User: What surface does the binder cover on this target, a competence protein from Bacillales?
Target sequence: MKAAYLISFDTLLITPTQHEGQLVSQIIDKNFETVVLRKPIYLIRKTCLTLGMSYEMARKNAKSFFTNQHKLPIVIAHHYGMPCIFFPTLSPSSPHNSWVGLHAVKRIDPIGEGCILTLITNQRITLDVSYTTMLKQYANATLLYRHFKKEQQLLVHESLF
Starting binder: QEDDEDYELELMLQRLLAQLEKIERYMEEGGDDGSYFDDEPFQRILEQIMQVMEEIEKKRRRR

Co-folded model of the target and the binder:
């Protein structure tokens, strides 16, 4: 188990779990799997702060693009002009919420009332979140990605004038 | 000089997501006809969203 973890492009999935009656995080990383003794929203906030932007600011930036949404995808960081985007499966305030890296999704399939998330590592994770909800969250994260890519292209163009 | 196909795919995705949200609200609010609603238009919207997402992903990967 780990006491600290910073989210990156190596991070694929963050799920809530219990350890000795406390809400903690199960992490699927490209290179390993671990449990971190902090809840998922703490890891999101800590990473944002460490990289120079509060979670609240990242949330405001996403909110300016989406109207009337509570399950907002967010940009955790920018690496060489690449936005690192994570999306929640439920409300971020829910103790059952998972965070999924946009870069981590290979496919999403329905199963019963939930879904199967296939990661780019070919790991298959069953989530207790409907296929419709997951598809919506994945699509919204993709739209946010395209928004930031368009803004980056616009800023480069303006800097040349 | 935006790629017009990329813009059209984005608009289509936004429209499909709006349609999906309307259906979800109807299903959450519908008592009398929610359980027996014809699923074919709903499934078609989900398929269209996936198709648009796949096209967007293909363009992202070519770069």
């Amino acid at each position: 188990m780990k006491a600290a973890y910073l989210i990156s492009f190596d991070t694929l999935l963050i799920t809530p779990t219990q350890h000795e009656g406390q809400l903690v995080s199960q992490i699927i990383d490209k290179n390993f799997e671990t449990v971190v003794l902090r809840k998922p929203i703490y890891l999101i906030r800590k990473t944002c702060l460490t990289l120079g932007m509060s979670y609240e600011m990242a949330r405001k930036n996403a909110k300016s693009f989406f109207t009337n949404q509570h399950k907002l995808p967010i940009v955790i960081a920018h690496h060489y002009g690449m936005p690192c985007i994570f999306f929640p499966t439920l409300s971020p305030s829910s103790p059952h919420n998972s965070w999924v890296g946009l870069h981590a999704v290979k496919r999403i399939d329905p199963i019963g009332e939930g879904c199967i998330l296939t990661l780019i590592t070919n790991q298959r994770i069953t989530l207790d979140v409907s296929y419709t909800t997951m598809l919506k969250q994945y699509a919204n994260a993709t739209l946010l990605y395209r928004h930031f890519k368009k803004e980056q292209q616009l800023l480069v163009h303006e800097s040349l004038f | 000089q935006e790629d017009d196909e990329d813009y059209e795919l984005e608009l289509m995705l936004q429209r499909l997501l709006a349609q999906l949200e309307k259906i979800e609200r109807y299903m959450e609010e519908g008592g009398d006809d929610g359980s027996y609603f014809d699923d074919e238009p709903f499934q078609r919207i989900l398929e269209q969203i996936m198709q648009v997402m796949e096209e967007i992903e293909k363009k992202r990967r070519r770069r």

Advisor: The site in question is a mostly helical face with some strand residues alongside, and the binder is a 63-residue minibinder with two helices. All structures and outcomes here are computed, with changes assessed at the modelled interface rather than measured.

User: Is R to L at binder position 60 predicted to be better, worse or a tie?

Advisor: Worse. Neither the starting design nor this second-helix mutant docks convincingly, so no contact explains it. The start remains the current lead.

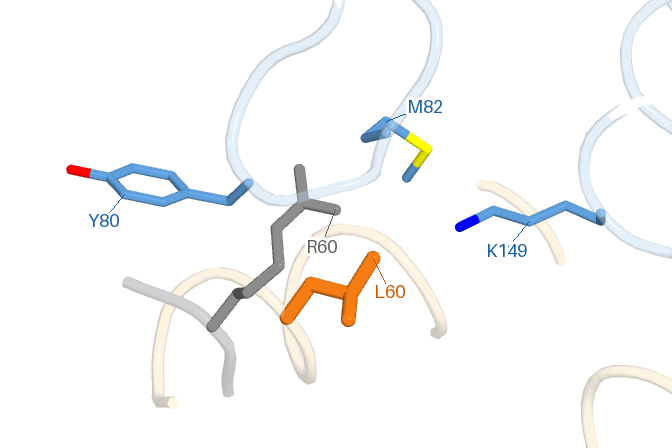
R to L at position 60 near target M82 and K149, with the old side chain overlaid in gray, the new in orange and target residues in blue. These views use one predicted model apiece and draw its polar contacts as dashes; the text counts only contacts that most of the models share.

User: How does E to L at position 21 affect recognition of the target?

Advisor: Predicted recognition suffers. This swaps a charge for a hydrocarbon on the first helix, but there is still no reliable pose to interpret, and the change is dropped.

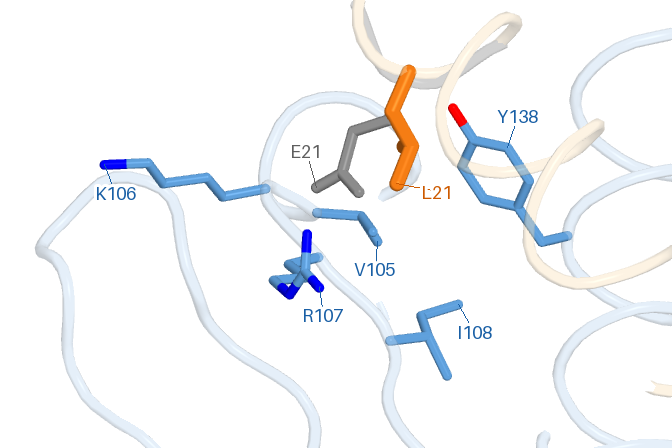
E to L at position 21, overlaid near target K106, R107 and Y138.

User: True or false: D to W at position 6 with M to Y at position 53 would favor binding.

Advisor: False; the pair is predicted to disfavor it. With a new aromatic on each helix, the placement stays uncertain and neither change can be singled out. The start still leads.

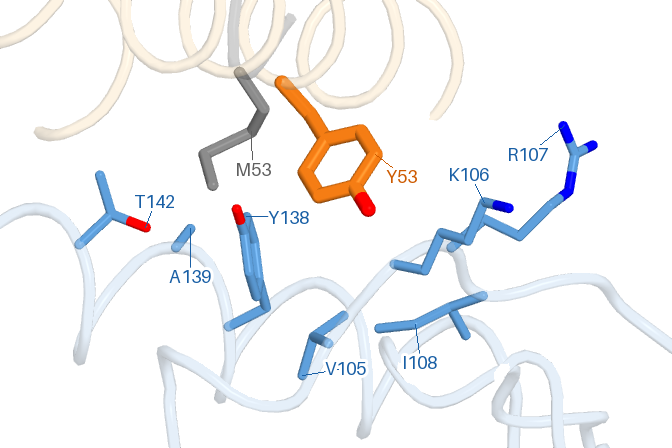
M to Y at position 53, with target Y138, A139 and T142.

User: With I to L at position 56 and E to Y at position 57, does binding drop?

Advisor: No, it climbs in the prediction, and a credible pose appears. On the binder's second helix, L56 rests against target T142 and Y57 against target K106. Both offer nonpolar surface that may help seat the helix, though their shares are unknown. This becomes the current lead.

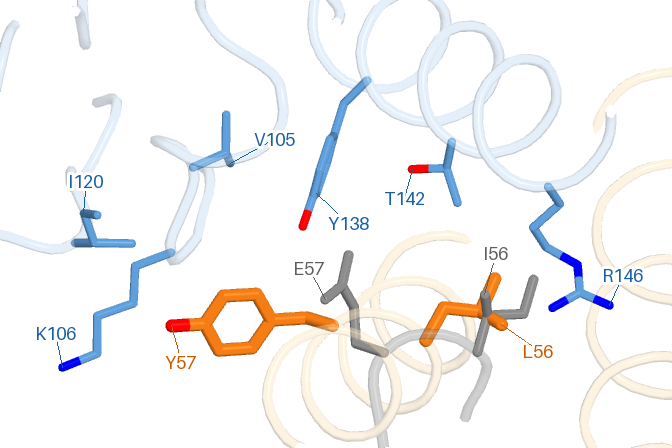
I to L at position 56 and E to Y at position 57, with target K106 and T142.

User: Does Q to K at position 14 with R to L at position 60 favor or disfavor binding?

Advisor: It disfavors predicted binding. Binder K14 touches target L143 just as glutamine does. Binder R60 lies against target L102 and Y145 and hydrogen-bonds to the L102 backbone, whereas leucine keeps only Y145. Binder D6 also loses a backbone hydrogen bond with target R146. Neither change is kept.

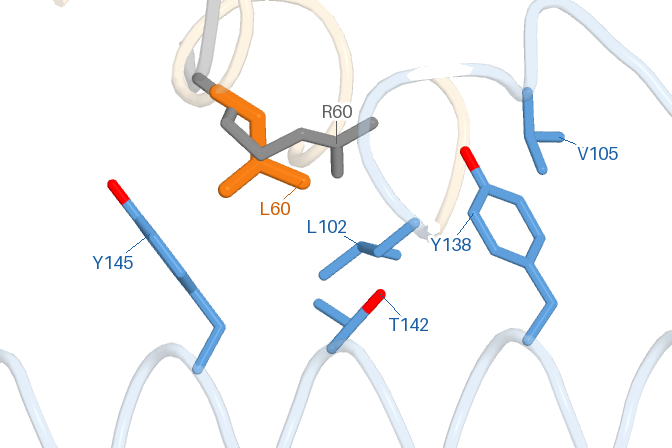
R to L at position 60, with target L102 and Y145.

User: How would you tag R to L at position 60 alone on the current lead?

Advisor: Worse, as computed, so the lead stands. Again the hold on target L102 disappears, and binder M50 leaves target R107. Leucine's side chain cannot donate a hydrogen bond, which plausibly matters in this pose.

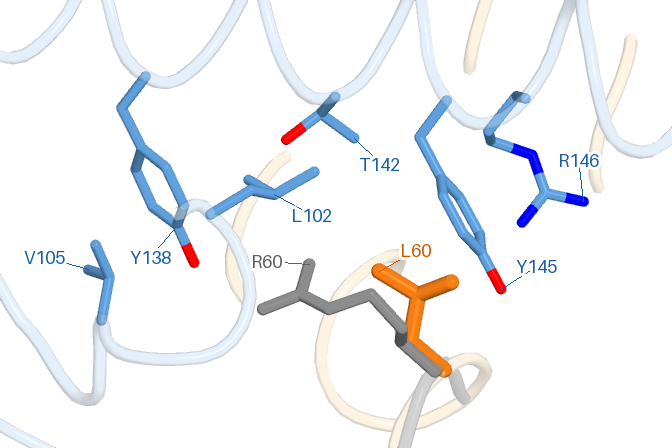
R to L at position 60, with target L102, Y145 and R146.

User: Help me understand what M to K at position 50 does for recognition.

Advisor: Modelled recognition improves. The methionine, on the second helix, lies against target R107 and L135; lysine instead forms a salt bridge with target D109. A positive tip seems to suit this acidic spot at the edge of the site. K50 joins the current lead.

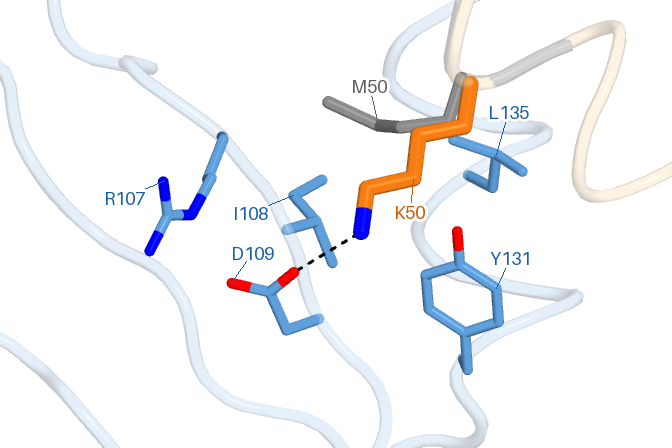
M to K at position 50, with target R107, D109 and L135.

User: Is it true that D to E at position 3 with R to K at position 61 would favor binding?

Advisor: False; predicted binding is about the same. Both changes preserve charge. Position 3 has no lasting target contact either way, and position 61 only grazes target I120. Binder R60 stops packing against target L102, with little apparent cost. The lead is unchanged.

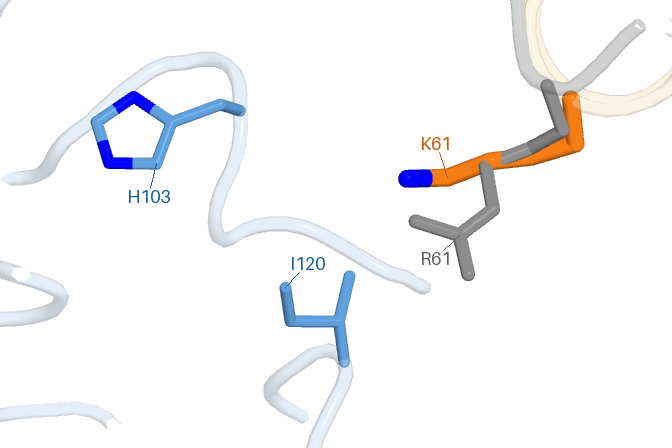
R to K at position 61, with target H103 and I120.

User: Judge D to M at position 6 with E to Q at position 24: does binding drop?

Advisor: Yes, it drops sharply in the model. Binder D6 has a salt bridge with target R146, while methionine finds no stable partner. The bridge from binder E24 to target K136 becomes a neutral hydrogen bond. Losing charge pairing at both ends of the first helix is a likely cause, and the pair is discarded.

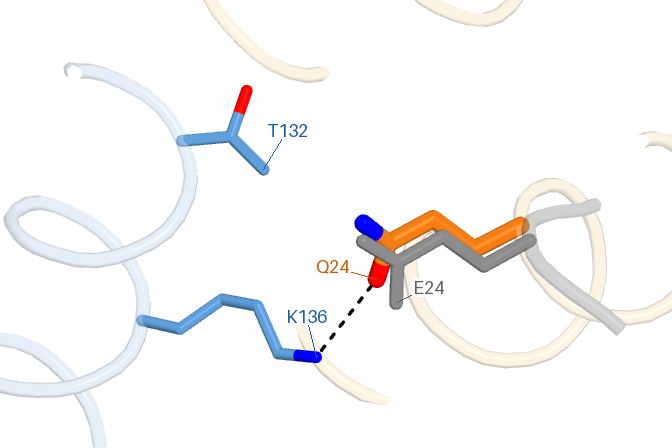
E to Q at position 24, with target T132 and K136.

User: Comment on D to M at position 6 combined with R to L at position 60.

Advisor: It favors predicted binding and becomes the current lead. M6 gives up the salt bridge but packs against target R146, as does L60, which leaves target L102 and Y145. Binder Y57 moves from target K106 to Y138 and T142, hydrogen-bonding to the latter. Meanwhile binder K50 loses its bridge to D109, and binder L46 leaves target Y131.

Both changes appear in losing mutants, so context matters. Perhaps together they favor a seating in which nonpolar side chains cover the hydrocarbon stem of R146.

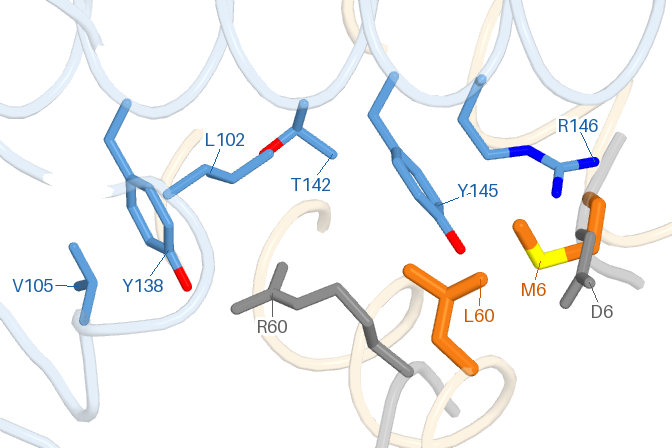
D to M at position 6 and R to L at position 60, with target T142, Y145 and R146.

User: Better, worse or tie for L to F at position 13?

Advisor: Far worse in the prediction. Binder L13, on the first helix, nestles against target A139 and L143; with phenylalanine, no dependable pose remains. The rigid ring is probably too large for that space, and leucine stays.

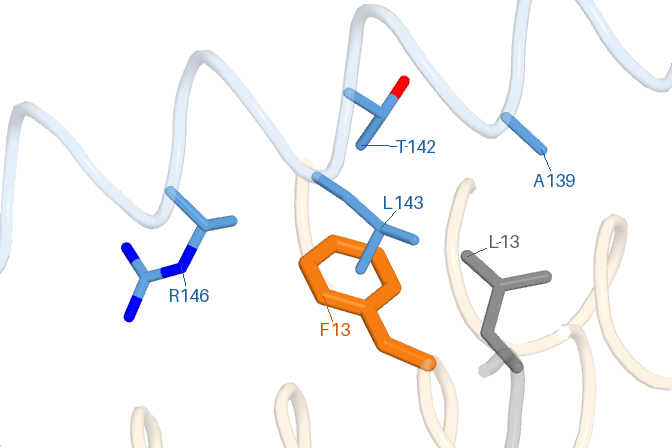
L to F at position 13, overlaid beside target A139 and L143.

User: I wonder how L to Y at position 17 affects recognition.

Advisor: Predicted recognition suffers badly. One turn along, binder L17 sits against target K136 and A139, and tyrosine leaves the docking uncertain. Alanine's tiny side chain lets helices approach closely, so a ring here may hold them apart. The lead keeps L17.

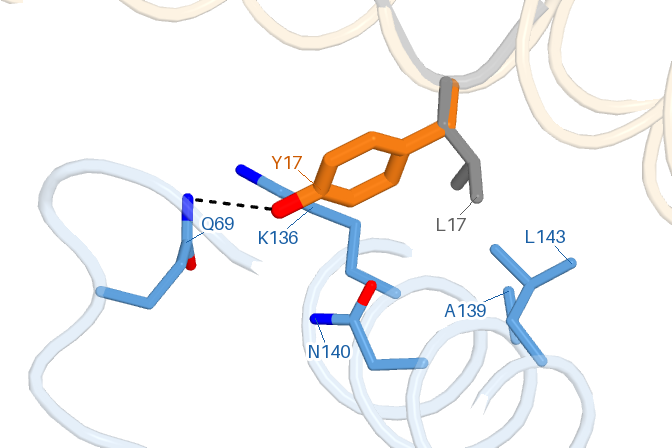
L to Y at position 17, with target K136, A139 and N140.

User: True or false: L to V at position 13 with L to Q at position 46 would favor binding.

Advisor: False; the model strongly disfavors it, and the lead stands. The pose shifts: position 13 trades target A139 for T142 while keeping L143, and position 46 moves from target T132 to P110. Binder M6, L9 and L16 gain contacts, but binder E10 and Q14 leave target L143, and E10 loses its salt bridge to target K150. A shorter side chain and a polar one may together loosen the nonpolar fit.

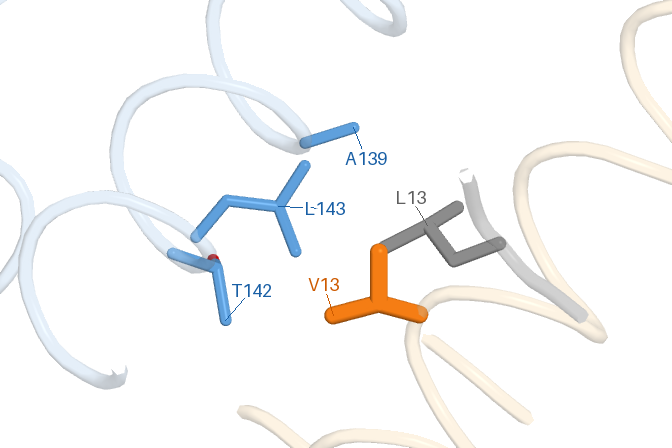
L to V at position 13, with target A139, T142 and L143.

User: Does binding drop with L to S at position 46?

Advisor: Yes, it is predicted to drop. On the second helix, serine hydrogen-bonds to target T132 where leucine packs against it. Binder F42 loses its contact with T132, and binder E24 its packing on target K136. A small polar group apparently cannot replace leucine's coverage, so L46 stays.

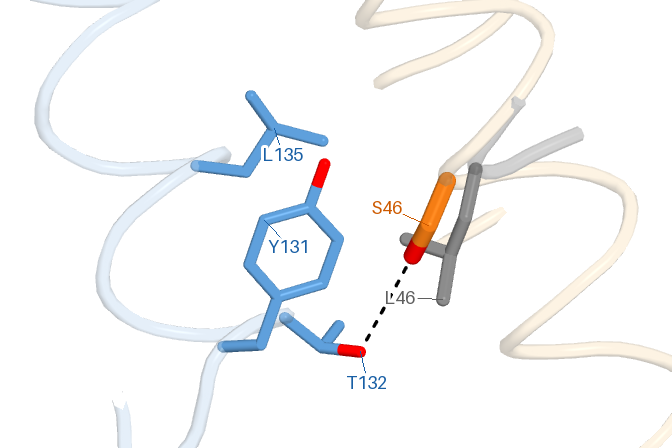
L to S at position 46, with target Y131, T132 and L135.

User: Does M to E at position 6 with L to H at position 20 favor or disfavor binding?

Advisor: It heavily disfavors predicted binding. In the lead, binder M6 touches target R146, and binder L20 covers target T132 and K136; the mutant has no trustworthy pose. Since earlier leads dock with an acid at position 6, the polar ring at 20 is the likelier problem, though it is not tested alone. Both are dropped.

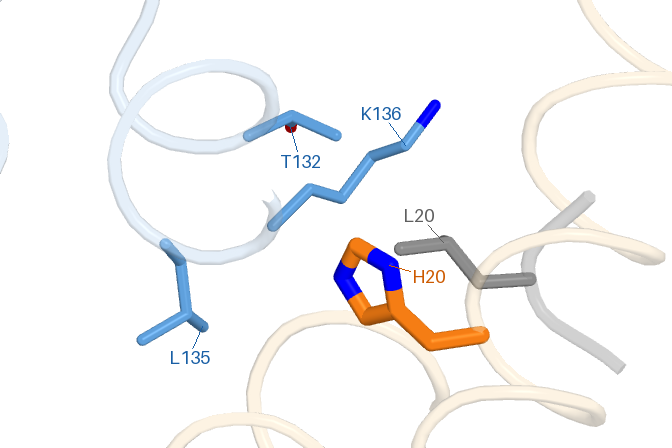
L to H at position 20, overlaid beside target T132, L135 and K136.

User: Which tag fits E to W at position 10?

Advisor: Far worse, as computed. Binder E10, on the first helix, packs against target L143 and R146 and forms salt bridges with R146 and K150. Tryptophan touches T142 and R146 but cannot pair with either charge, and binder M6 loses R146. This basic patch appears to need the acid, which is retained.

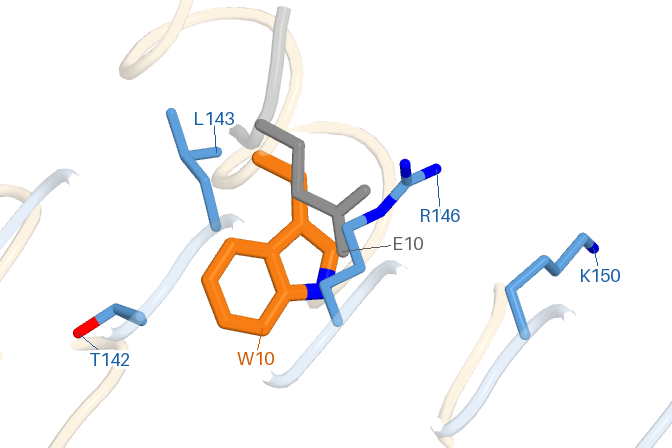
E to W at position 10, with target L143, R146 and K150.

User: What does M to A at position 53 do to recognition?

Advisor: Predicted recognition improves, making this the current lead. Alanine keeps methionine's contacts with target Y138 and A139 and gives up T142. Binder L46 gains target Y131 and L135, and binder K50 recovers its bridge to D109, although binder M6, F42 and I49 lose contacts. A small side chain probably lets the second helix settle more snugly.

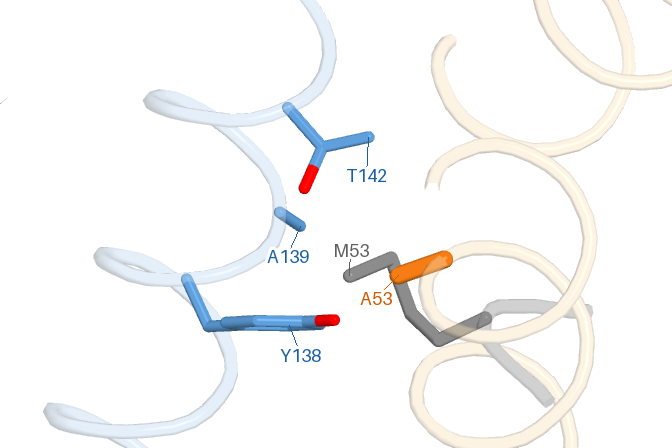
M to A at position 53, with target Y138, A139 and T142.

User: True or false: L to Q at position 60 would favor binding.

Advisor: False; it is expected to disfavor binding. Binder L60 now lies against target Y145, R146 and K149, and glutamine misses K149. Binder E54 gains target Y138, but binder E10 leaves L143 and binder R63 loses a backbone hydrogen bond with K149. In this seating leucine seems the better match for the ring and hydrocarbon stems, and it stays.

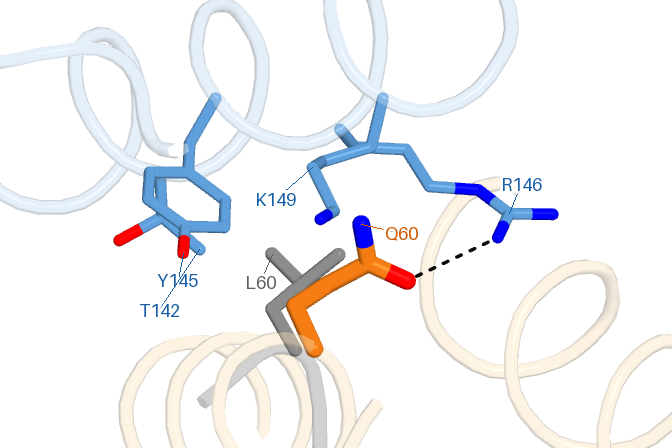
L to Q at position 60, with target Y145, R146 and K149.

User: Judge E to N at position 21 with E to T at position 54: does binding drop?

Advisor: No, it holds about steady in the model. Binder N21 hydrogen-bonds to target K136 where glutamate has no lasting contact, and position 54 merely brushes target Y138 either way. Binder K50 gains a hydrogen bond to the backbone of target I108, while binder R63 loses its bond with K149. These peripheral trades may cancel, and the lead is unchanged.

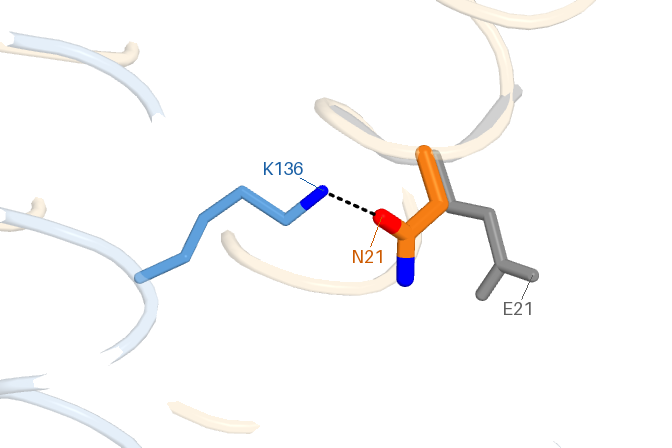
E to N at position 21, with target K136.

User: Which design is best overall?

Advisor: The current lead, carrying M6, K50, A53, L56, Y57 and L60. It is predicted to bind far better than the start, with a confidently modelled interface.
Final binder: QEDDEMYELELMLQRLLAQLEKIERYMEEGGDDGSYFDDEPFQRILEQIKQVAEELYKKLRRR

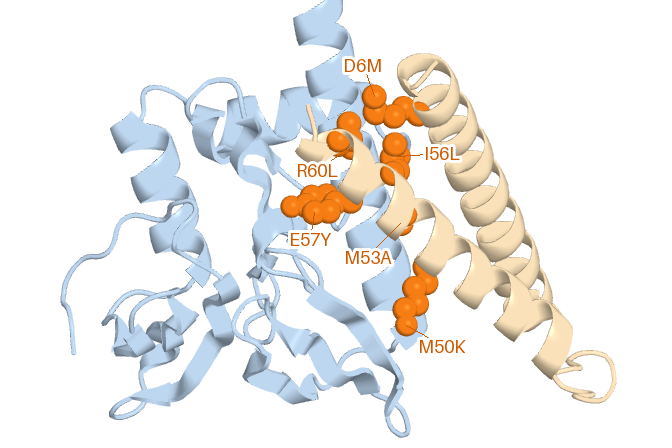
The final complex, with the target pale blue, the binder pale orange and side chains that differ from the start as orange spheres.

User: What does this target want from a binder?

Advisor: The predictions favor a close nonpolar fit bordered by matching charges. On the binder's first helix, leucines at 13, 17 and 20 cover target T132, K136, A139 and L143. The second helix supplies L46 against target Y131, T132 and L135, a small A53 over Y138 and A139, L56 on T142, and Y57 against L102 and Y145. L60 suits Y145, R146 and K149, though leucine there wins only after arriving with M6.

Around that core, the models favor binder E10 for target R146 and K150, K50 for D109 and, less certainly, E24 for K136. They argue against aromatic rings at 10, 13 and 17, against polar replacements at 46 or, in the final seating, 60, and probably against histidine at 20.